# Fitting an antibody to the surface of a GcrA-like protein

The surface this antibody covers is a patch of loops, rich in aromatic residues and prolines, together with parts of nearby helices. It belongs to a bacterial target, the global cell cycle regulator GcrA-like protein.

Target sequence: MKWTDRAVETLRMLWLEGVPARKIGQRLGGISRNAVIGKAHRLGLSKQNDPSKSEPSPKFVGTADLTDRMCRWPFGHPGEPEFRFCGKQRIAGRPYCAEHCALAYRGRSEEAA

Starting antibody Fv: VH: QVQLVQSGAEVKKPGASVKVSCKAFGYTFTDSYIHWVRQAPGQGLEWVGWINPKSGRTRYAQKFQGRVTMTRDTSISTAYMELSRLRSDDTAVYYCARGNRPYNLYGLDYWGQGTMVTVSS VL: DIQMTQSPSSVSASVGDRVTIACQASQSVLVLLNWYQQRPGKAPQLLIYKFDILQSGVPSRFSGSGSGTDFTLTINSLQPEDFATYYCQQGWGSPATFGGGTKLEIK

Predicted starting complex, target first:
């Protein structure tokens, strides 16, 4: 598979939205789950200390563990067992962390006063 | 291009049932939930429930429990809502709508054209 | 059920005006608040999701703000096509309840 700039940007966006790696691969024209995970790691989207030892699980927080300082970008469907929030530190004055703010407000023009 | 096309208007008597269809185009049907929302004439919007087309799992608003059944046929990308034991206050336009894909139910980004269901004696 | 209270129920305004519409939830819905526009005889259309994210194709004169229980839709410099009914909707609870709507009419 050739990783074009467009495919890489698509992967980044979908990964940050919490799309499962298998679904990302399907969206990119049938790329395997493992190829997607491998590319995400090379892009720094999912850090691992040693890929050969244990597979790190993405850490998300449930509603009960969500604090005022945490990014409240949601994943999954409300009322389903897999529903979670990002949980990274949010930017002051914004509901999300830096990465999710970039995704949420992508392409929006800044309006001068 | 994403489109949801619903079946035509229905006129029913109290006590009858109605089944409304919603055919999806332009996206992978199993990647998004289908929600059903109704609107009585001159009134606001009321959520009826959702179906996950991949699994068939459903969730209904409490007032419709026991009277509504949501199903789908993935081979023809079609969702269905059946409402039984109809009464006059079920008269409304019934919409299907796609939940924000692929995993966000936080907005209904495409809507069907609506199906008018009239219940009168 | 989470009750969604919208105010005002109607507002009369002129082209070029700035209009705000308030939506209050009976309990926190976190960021899971959406706004819809409905023109007469048409299906609703998504304007804003996750309380302040504009749907693709929505003009920048629309904006959302708020937190937890109190949310606002703002329309700057009204255009003729903005005269419609607006609904808020929470996606946090079950059922996913809508506000009662705000009808925006030309003065």
């Amino acid at each position: 598979m050739k990783w074009t700039d467009r495919a890489v940007e698509t992967l980044r966006m979908l990964w940050l939205e919490g799309v499962p790696a298998r679904k990302i691969g399907q969206r990119l024209g049938g790329i395997s789950r493992n190829a997607v995970i491998g590319k995400a790691h090379r892009l720094g989207l999912s850090k691992q200390n040693d890929p050969s030892k244990s597979e790190p699980s993405p850490k998300f927080v449930g509603t009960a563990d969500l604090t005022d300082r945490m990014c409240r970008w949601p994943f999954g469907h409300p009322g389903e067992p897999e529903f979670r929030f990002c949980g990274k530190q949010r930017i002051a004055g914004r509901p999300y962390c830096a990465e999710h703010c970039a995704l949420a407000y992508r392409g929006r023009s800044e309006e001068a006063a | 291009q994403v489109q949801l096309v619903q079946s035509g208007a229905e006129v029913k008597k109290p006590g009858a049932s109605v089944k409304v269809s919603c055919k999806a185009f332009g996206y992978t049907f199993t990647d998004s939930y289908i929600h059903w929302v109704r609107q009585a004439p001159g009134q606001g919007l009321e959520w009826v429930g959702w179906i996950n087309p991949k699994s068939g799992r459903t969730r209904y608003a409490q007032k419709f429990q026991g009277r509504v059944t949501m199903t789908r046929d993935t081979s023809i990308s079609t969702a269905y809502m059946e409402l039984s034991r109809l009464r006059s206050d079920d008269t409304a336009v019934y919409y299907c709508a796609r939940g924000n894909r692929p995993y966000n139910l936080y907005g209904l980004d495409y809507w069907g054209q609506g199906t008018m269901v009239t219940v009168s004696s | 059920d989470i009750q969604m209270t919208q105010s005002p129920s109607s507002v009369s305004a002129s082209v070029g005006d700035r209009v705000t519409i308030a939506c209050q939830a009976s309990q926190s819905v976190l960021v899971l608040l959406n706004w819809y526009q409905q023109r007469p005889g048409k299906a609703p259309q998504l304007l804003i999701y996750k309380f302040d994210i504009l749907q693709s194709g929505v003009p920048s004169r629309f904006s959302g703000s708020g937190s937890g229980t109190d949310f606002t839709l703002t329309i700057n410099s009204l255009q003729p096509e903005d005269f419609a009914t607006y609904y808020c909707q929470q996606g946090w609870g079950s059922p996913a309840t809508f506000g009662g709507g705000t009808k925006l009419e030309i003065k």

Every structure and outcome here is a computed prediction, not a laboratory measurement. Binder residues are marked VH or VL and numbered sequentially along each chain. Each trial makes one substitution in the best design so far, and that substitution is carried forward only if it ranks better.

## Trial 1: VL position 53

Problem: What follows from I to L at position 53, in CDR-L2?

Solution: The design ranks about the same, so isoleucine stays. The side chains are similar in size and hydrophobicity, but neither design docks reliably enough to compare contacts.

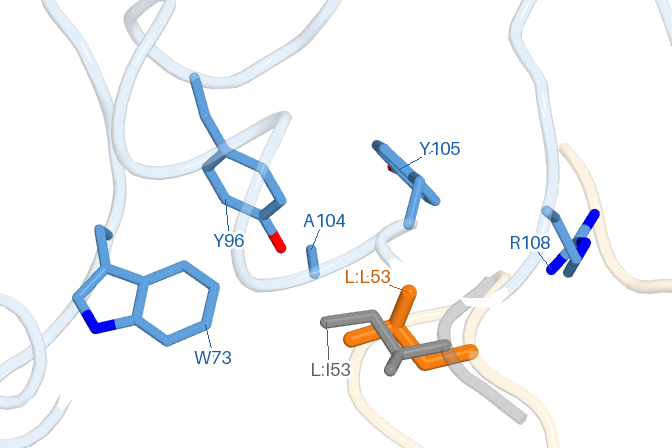
VL I to L at position 53, with the old side chain gray, the new one orange, and target W73, Y96, A104, Y105 and R108 blue. Dashes in these pictures mark polar contacts in a single prediction; the description keeps to bonds found in a majority of the models.

## Trial 2: VH position 103

Problem: How does Y to L at position 103, in CDR-H3, fare?

Solution: Predicted affinity is essentially unchanged, and tyrosine remains. The binder's placement is uncertain with or without the ring.

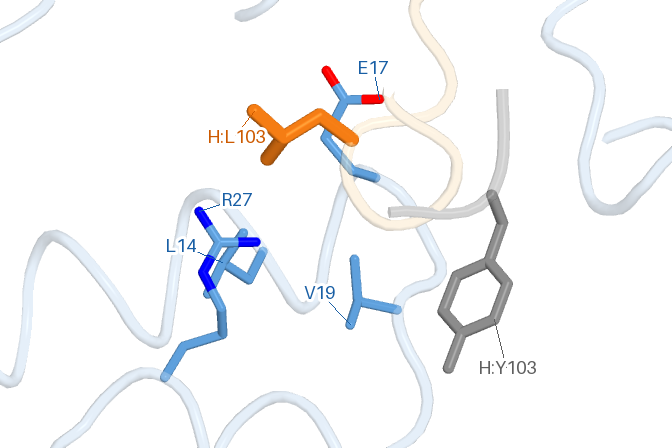
VH Y to L at position 103, with the old binder overlaid on the new pose, near target L14, E17, V19 and R27.

## Trial 3: VL position 52

Problem: What is the effect of D to F at position 52, in CDR-L2?

Solution: The variant ranks worse, so aspartate stays. A small acid gives way to a hydrophobic ring, but without a dependable pose no contact explains the loss.

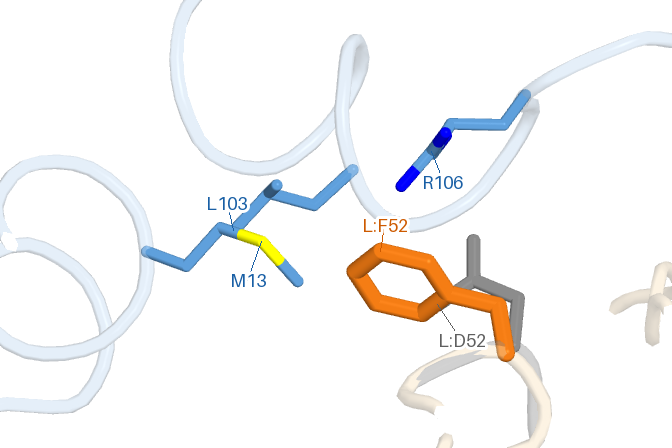
VL D to F at position 52, with the old binder overlaid on the new pose, near target M13, L103 and R106.

## Trial 4: VH position 99

Problem: What happens with G to F at position 99, in CDR-H3?

Solution: The antibody is predicted to bind far more tightly and becomes the best design so far. Its previously uncertain placement is now defined, with VH F99 resting against target H77 and P78. Histidine and proline both offer ring faces that suit an aromatic partner, so phenylalanine may anchor this target loop. Replacing glycine may also stiffen CDR-H3.

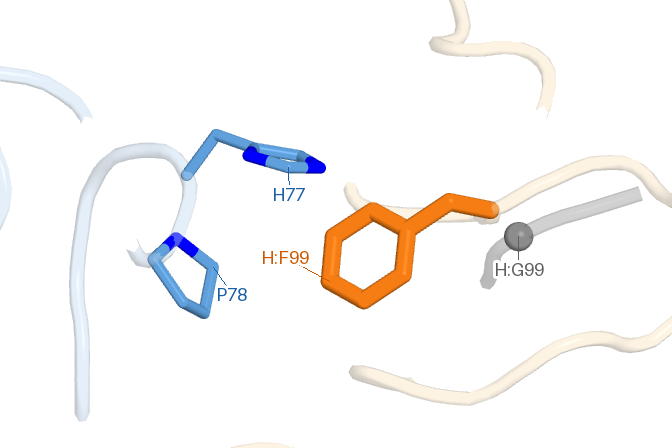
VH G to F at position 99, beside target H77 and P78.

## Trial 5: VL position 30

Problem: How does the complex respond to L to T at position 30, in CDR-L1?

Solution: The substitution is predicted to be tolerated, but is not adopted. Leucine lies against target L66 and F85, whereas threonine touches target R72. The new contact may offset the lost hydrophobic ones.

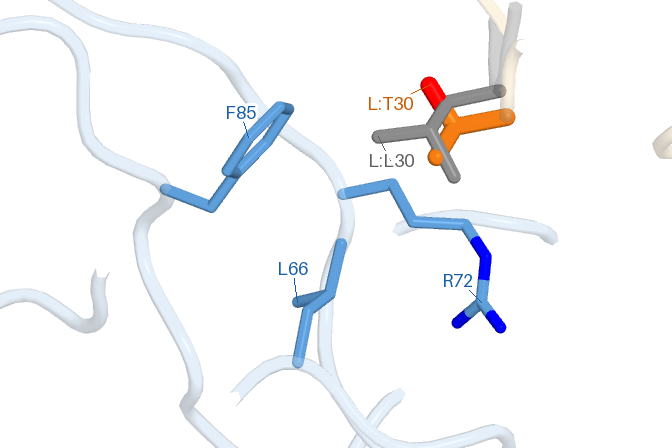
VL L to T at position 30, with target L66, R72 and F85.

## Trial 6: VH position 33

Problem: What comes of Y to P at position 33, in CDR-H1?

Solution: Predicted affinity is lower, and tyrosine stays. It contacts target H77 and E80 and hydrogen-bonds to the latter, while proline reaches only H77. Elsewhere, VH N52 gains a hydrogen bond to target E80, and VH W50 and Y106 meet target G79 and F83, respectively. These gains apparently cannot make up for the missing ring and hydroxyl, or for proline's backbone constraint.

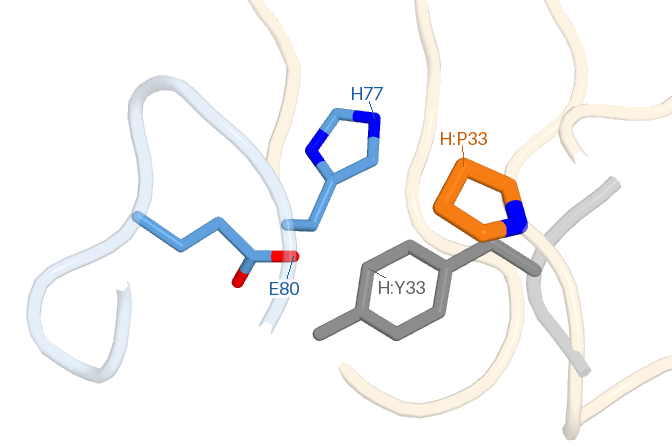
VH Y to P at position 33, with target H77 and E80.

## Trial 7: VL position 54

Problem: Where does L to R at position 54, in CDR-L2, leave the design?

Solution: It ranks about level, so leucine remains. Leucine has no persistent target contact, and arginine brings a positive charge near target R108. Any repulsion may be balanced by a new salt bridge between VH R101 and target E17, and by VH R59 meeting target G79.

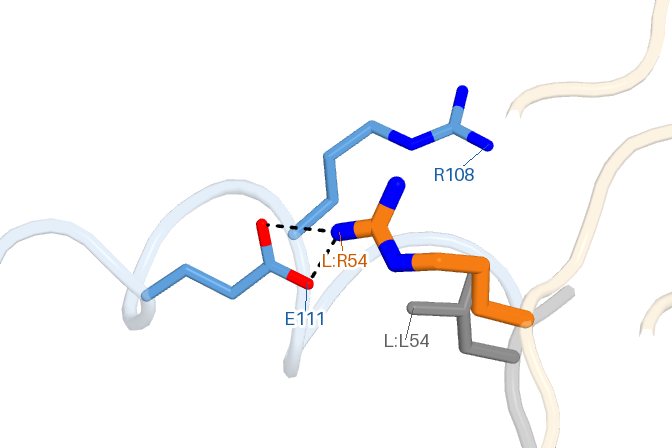
VL L to R at position 54, near target R108 and E111.

## Trial 8: VL position 52

Problem: What does D to Y at position 52, in CDR-L2, do?

Solution: It is predicted to destabilize the complex greatly and is dropped. Aspartate touches and hydrogen-bonds to target Y105, and makes a backbone hydrogen bond with target R108. Tyrosine lies against target P95 and Y105 but forms neither bond.

The binder also shifts. VL L32 gains contact with target P74, but VH D31 loses its salt bridge to target R27, VH N104 its hydrogen bond to target W73, and VL W92 its contact with target T63. The bulky ring seems to fit only at the expense of the wider interface.

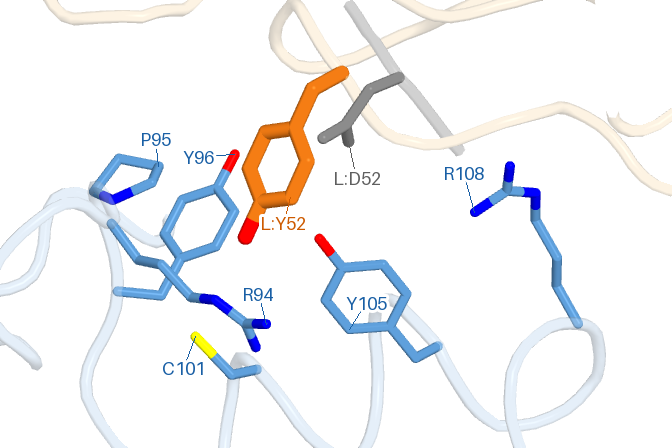
VL D to Y at position 52, with target residues including P95, Y105 and R108.

## Trial 9: VL position 92

Problem: How does W to L at position 92, in CDR-L3, compare?

Solution: Predicted affinity is higher, and leucine is carried forward. Tryptophan contacts target T63 and F85, while leucine settles against target F83. The smaller hydrophobic side chain may fit this aromatic patch more comfortably.

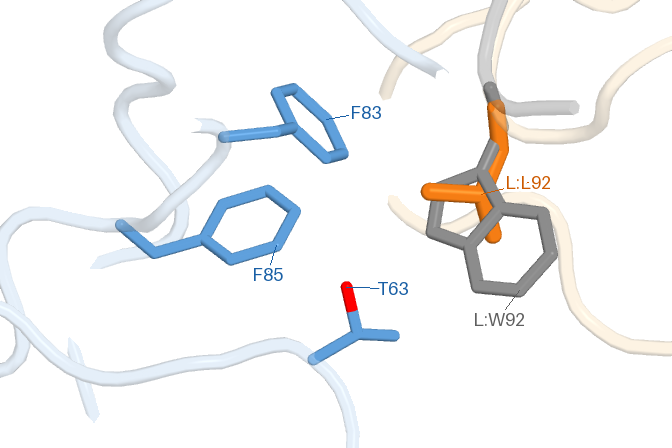
VL W to L at position 92, with target T63, F83 and F85.

## Trial 10: VL position 91

Problem: What results from G to I at position 91, in CDR-L3?

Solution: The substitution is predicted to be advantageous and joins the best design so far. Both residues only graze target P78, so direct contact explains little. VL L32 newly meets target F85, suggesting that isoleucine helps position its neighbors.

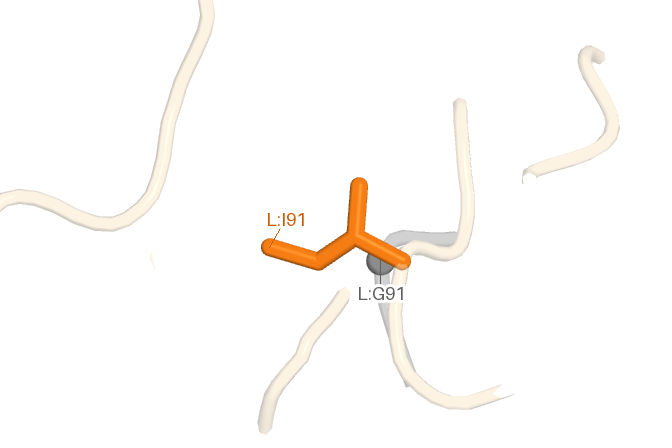
VL G to I at position 91, with no target residue near enough to draw.

## Trial 11: VH position 35

Problem: What follows from H to N at position 35, in CDR-H1?

Solution: Predicted affinity holds about steady, and histidine stays. Its hydrogen bond to target H77 disappears, and asparagine finds no lasting partner on the target. VH W50, VH Y106 and VL L32 also lose contact with target G79, F75 and P74, respectively. The contacts do not explain why this costs so little.

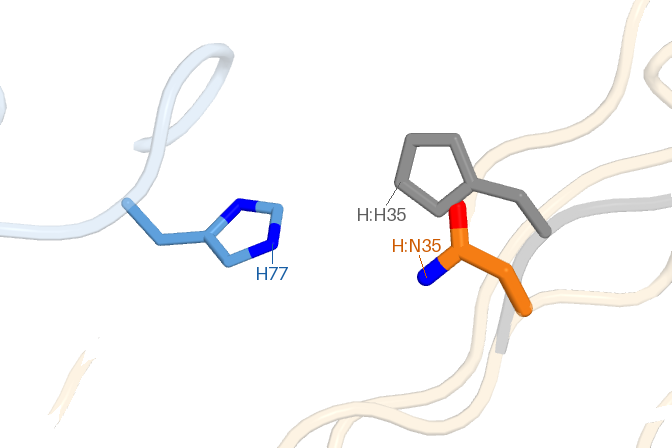
VH H to N at position 35, beside target H77.

## Trial 12: VH position 101

Problem: How does R to T at position 101, in CDR-H3, fare?

Solution: It ranks about the same and is not kept. Arginine touches target G76 and H77, threonine only the latter. VL L32 also parts from target F83, and VL K50 from target W73. A long, charged side chain appears unnecessary here.

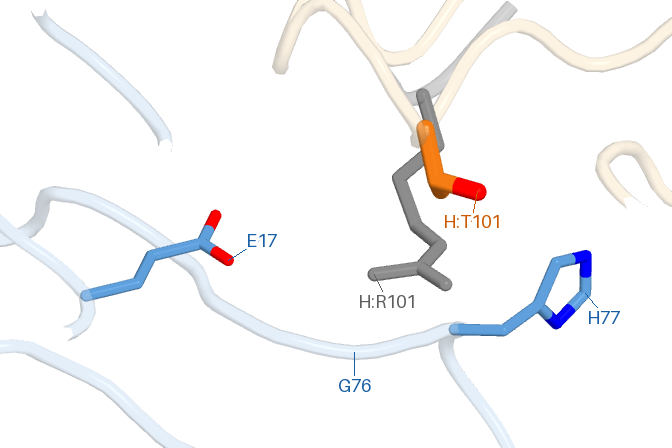
VH R to T at position 101, with target E17, G76 and H77.

## Trial 13: VL position 52

Problem: What does D to F at position 52 do in the present design?

Solution: The variant is predicted to bind far more weakly, so aspartate remains. Phenylalanine still touches target Y105 but cannot make aspartate's hydrogen bond to it. Together with trials 3 and 8, this suggests that the site prefers a small, acidic hydrogen-bond acceptor to an aromatic ring.

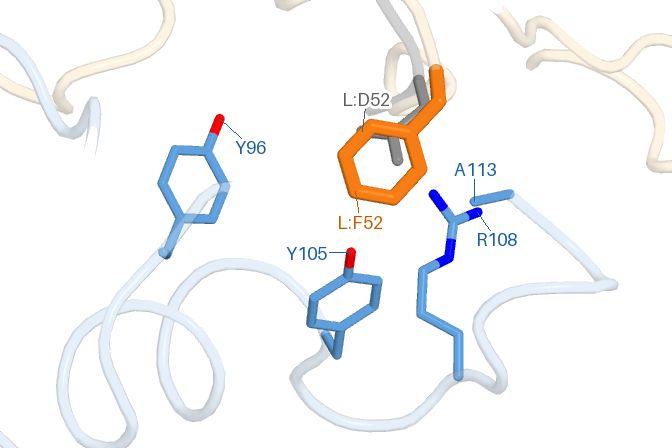
VL D to F at position 52, with target Y96, Y105, R108 and A113.

## Trial 14: VH position 101

Problem: What happens with R to P at position 101, in CDR-H3?

Solution: Proline is predicted to be tolerated, without displacing arginine. Both contact target G76 and H77. VH N52 gains a hydrogen bond to target E80, while VH W50 loses packing against target G79, and VH Y106 against target F75 and P78. As with threonine, touching target H77 may be enough.

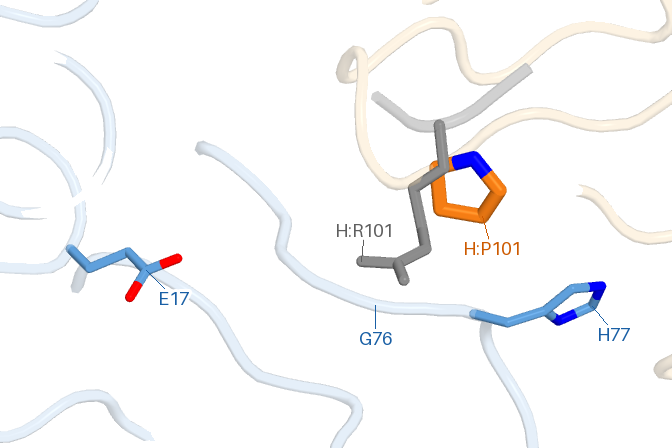
VH R to P at position 101, with target E17, G76 and H77.

## Trial 15: VL position 32

Problem: What is the effect of L to I at position 32, in CDR-L1?

Solution: The design ranks worse, and leucine stays. Both isomers contact target P74, F83 and F85. Elsewhere, VH Y106 gains target F83 and VH W50 loses target G79. These contacts give no clear explanation, though isoleucine's branch near the backbone may fit less well.

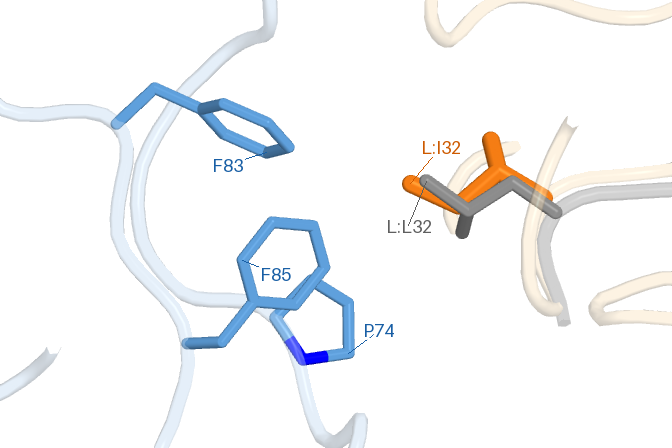
VL L to I at position 32, with target P74, F83 and F85.

## Trial 16: VH position 104

Problem: What comes of N to G at position 104, in CDR-H3?

Solution: Predicted affinity is about the same, so asparagine remains. It rests on target W73 and hydrogen-bonds to target E17, W73 and the backbone of P74. Glycine retains only a separate backbone hydrogen bond with target E17, while VL L92 gains contact with target T63. That backbone bond may matter more than the side chain.

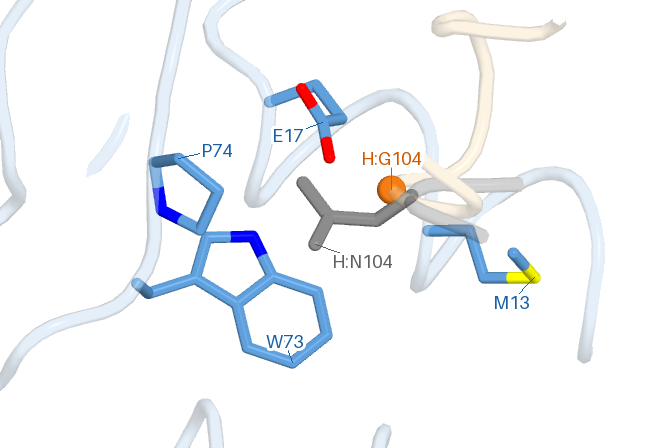
VH N to G at position 104, with target M13, E17, W73 and P74.

## What this target wants

The best design overall combines G to F at position 99 of VH with W to L at position 92 and G to I at position 91 of VL. It ranks far better than the start, and its interface is predicted with confidence.

Final sequence: VH: QVQLVQSGAEVKKPGASVKVSCKAFGYTFTDSYIHWVRQAPGQGLEWVGWINPKSGRTRYAQKFQGRVTMTRDTSISTAYMELSRLRSDDTAVYYCARFNRPYNLYGLDYWGQGTMVTVSS VL: DIQMTQSPSSVSASVGDRVTIACQASQSVLVLLNWYQQRPGKAPQLLIYKFDILQSGVPSRFSGSGSGTDFTLTINSLQPEDFATYYCQQILGSPATFGGGTKLEIK

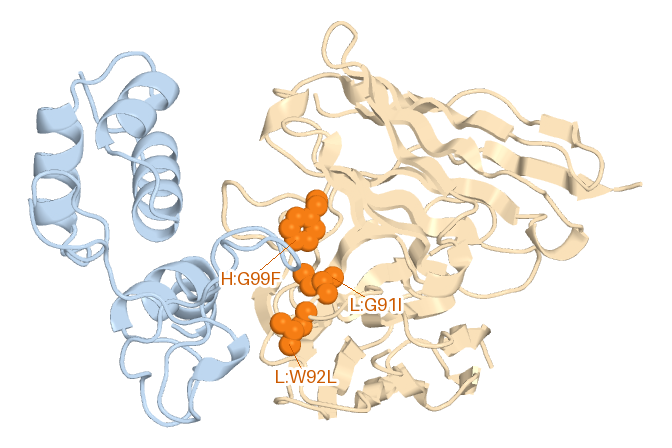
The final complex, with the target pale blue, the binder pale orange and side chains that differ from the start as orange spheres.

The predictions favor aromatic side chains around the target loop from W73 to E80. VH F99 brings the largest gain, against target H77 and P78, and VH Y33 adds a hydrogen bond to target E80. VH W50 and Y106 also line this loop, while VH D31 and R57 form salt bridges with target R27 and E80, although no trial varies these four binder positions.

In VL, the predictions favor leucines at positions 32 and 92 against the patch around target F83, isoleucine over glycine at position 91, and aspartate at position 52 to hydrogen-bond with target Y105. VL positions 30 and 54 and VH positions 35, 101 and 104 accept the alternatives tried. The choices predicted to be damaging are proline at VH position 33, isoleucine at VL position 32 and, above all, an aromatic ring at VL position 52.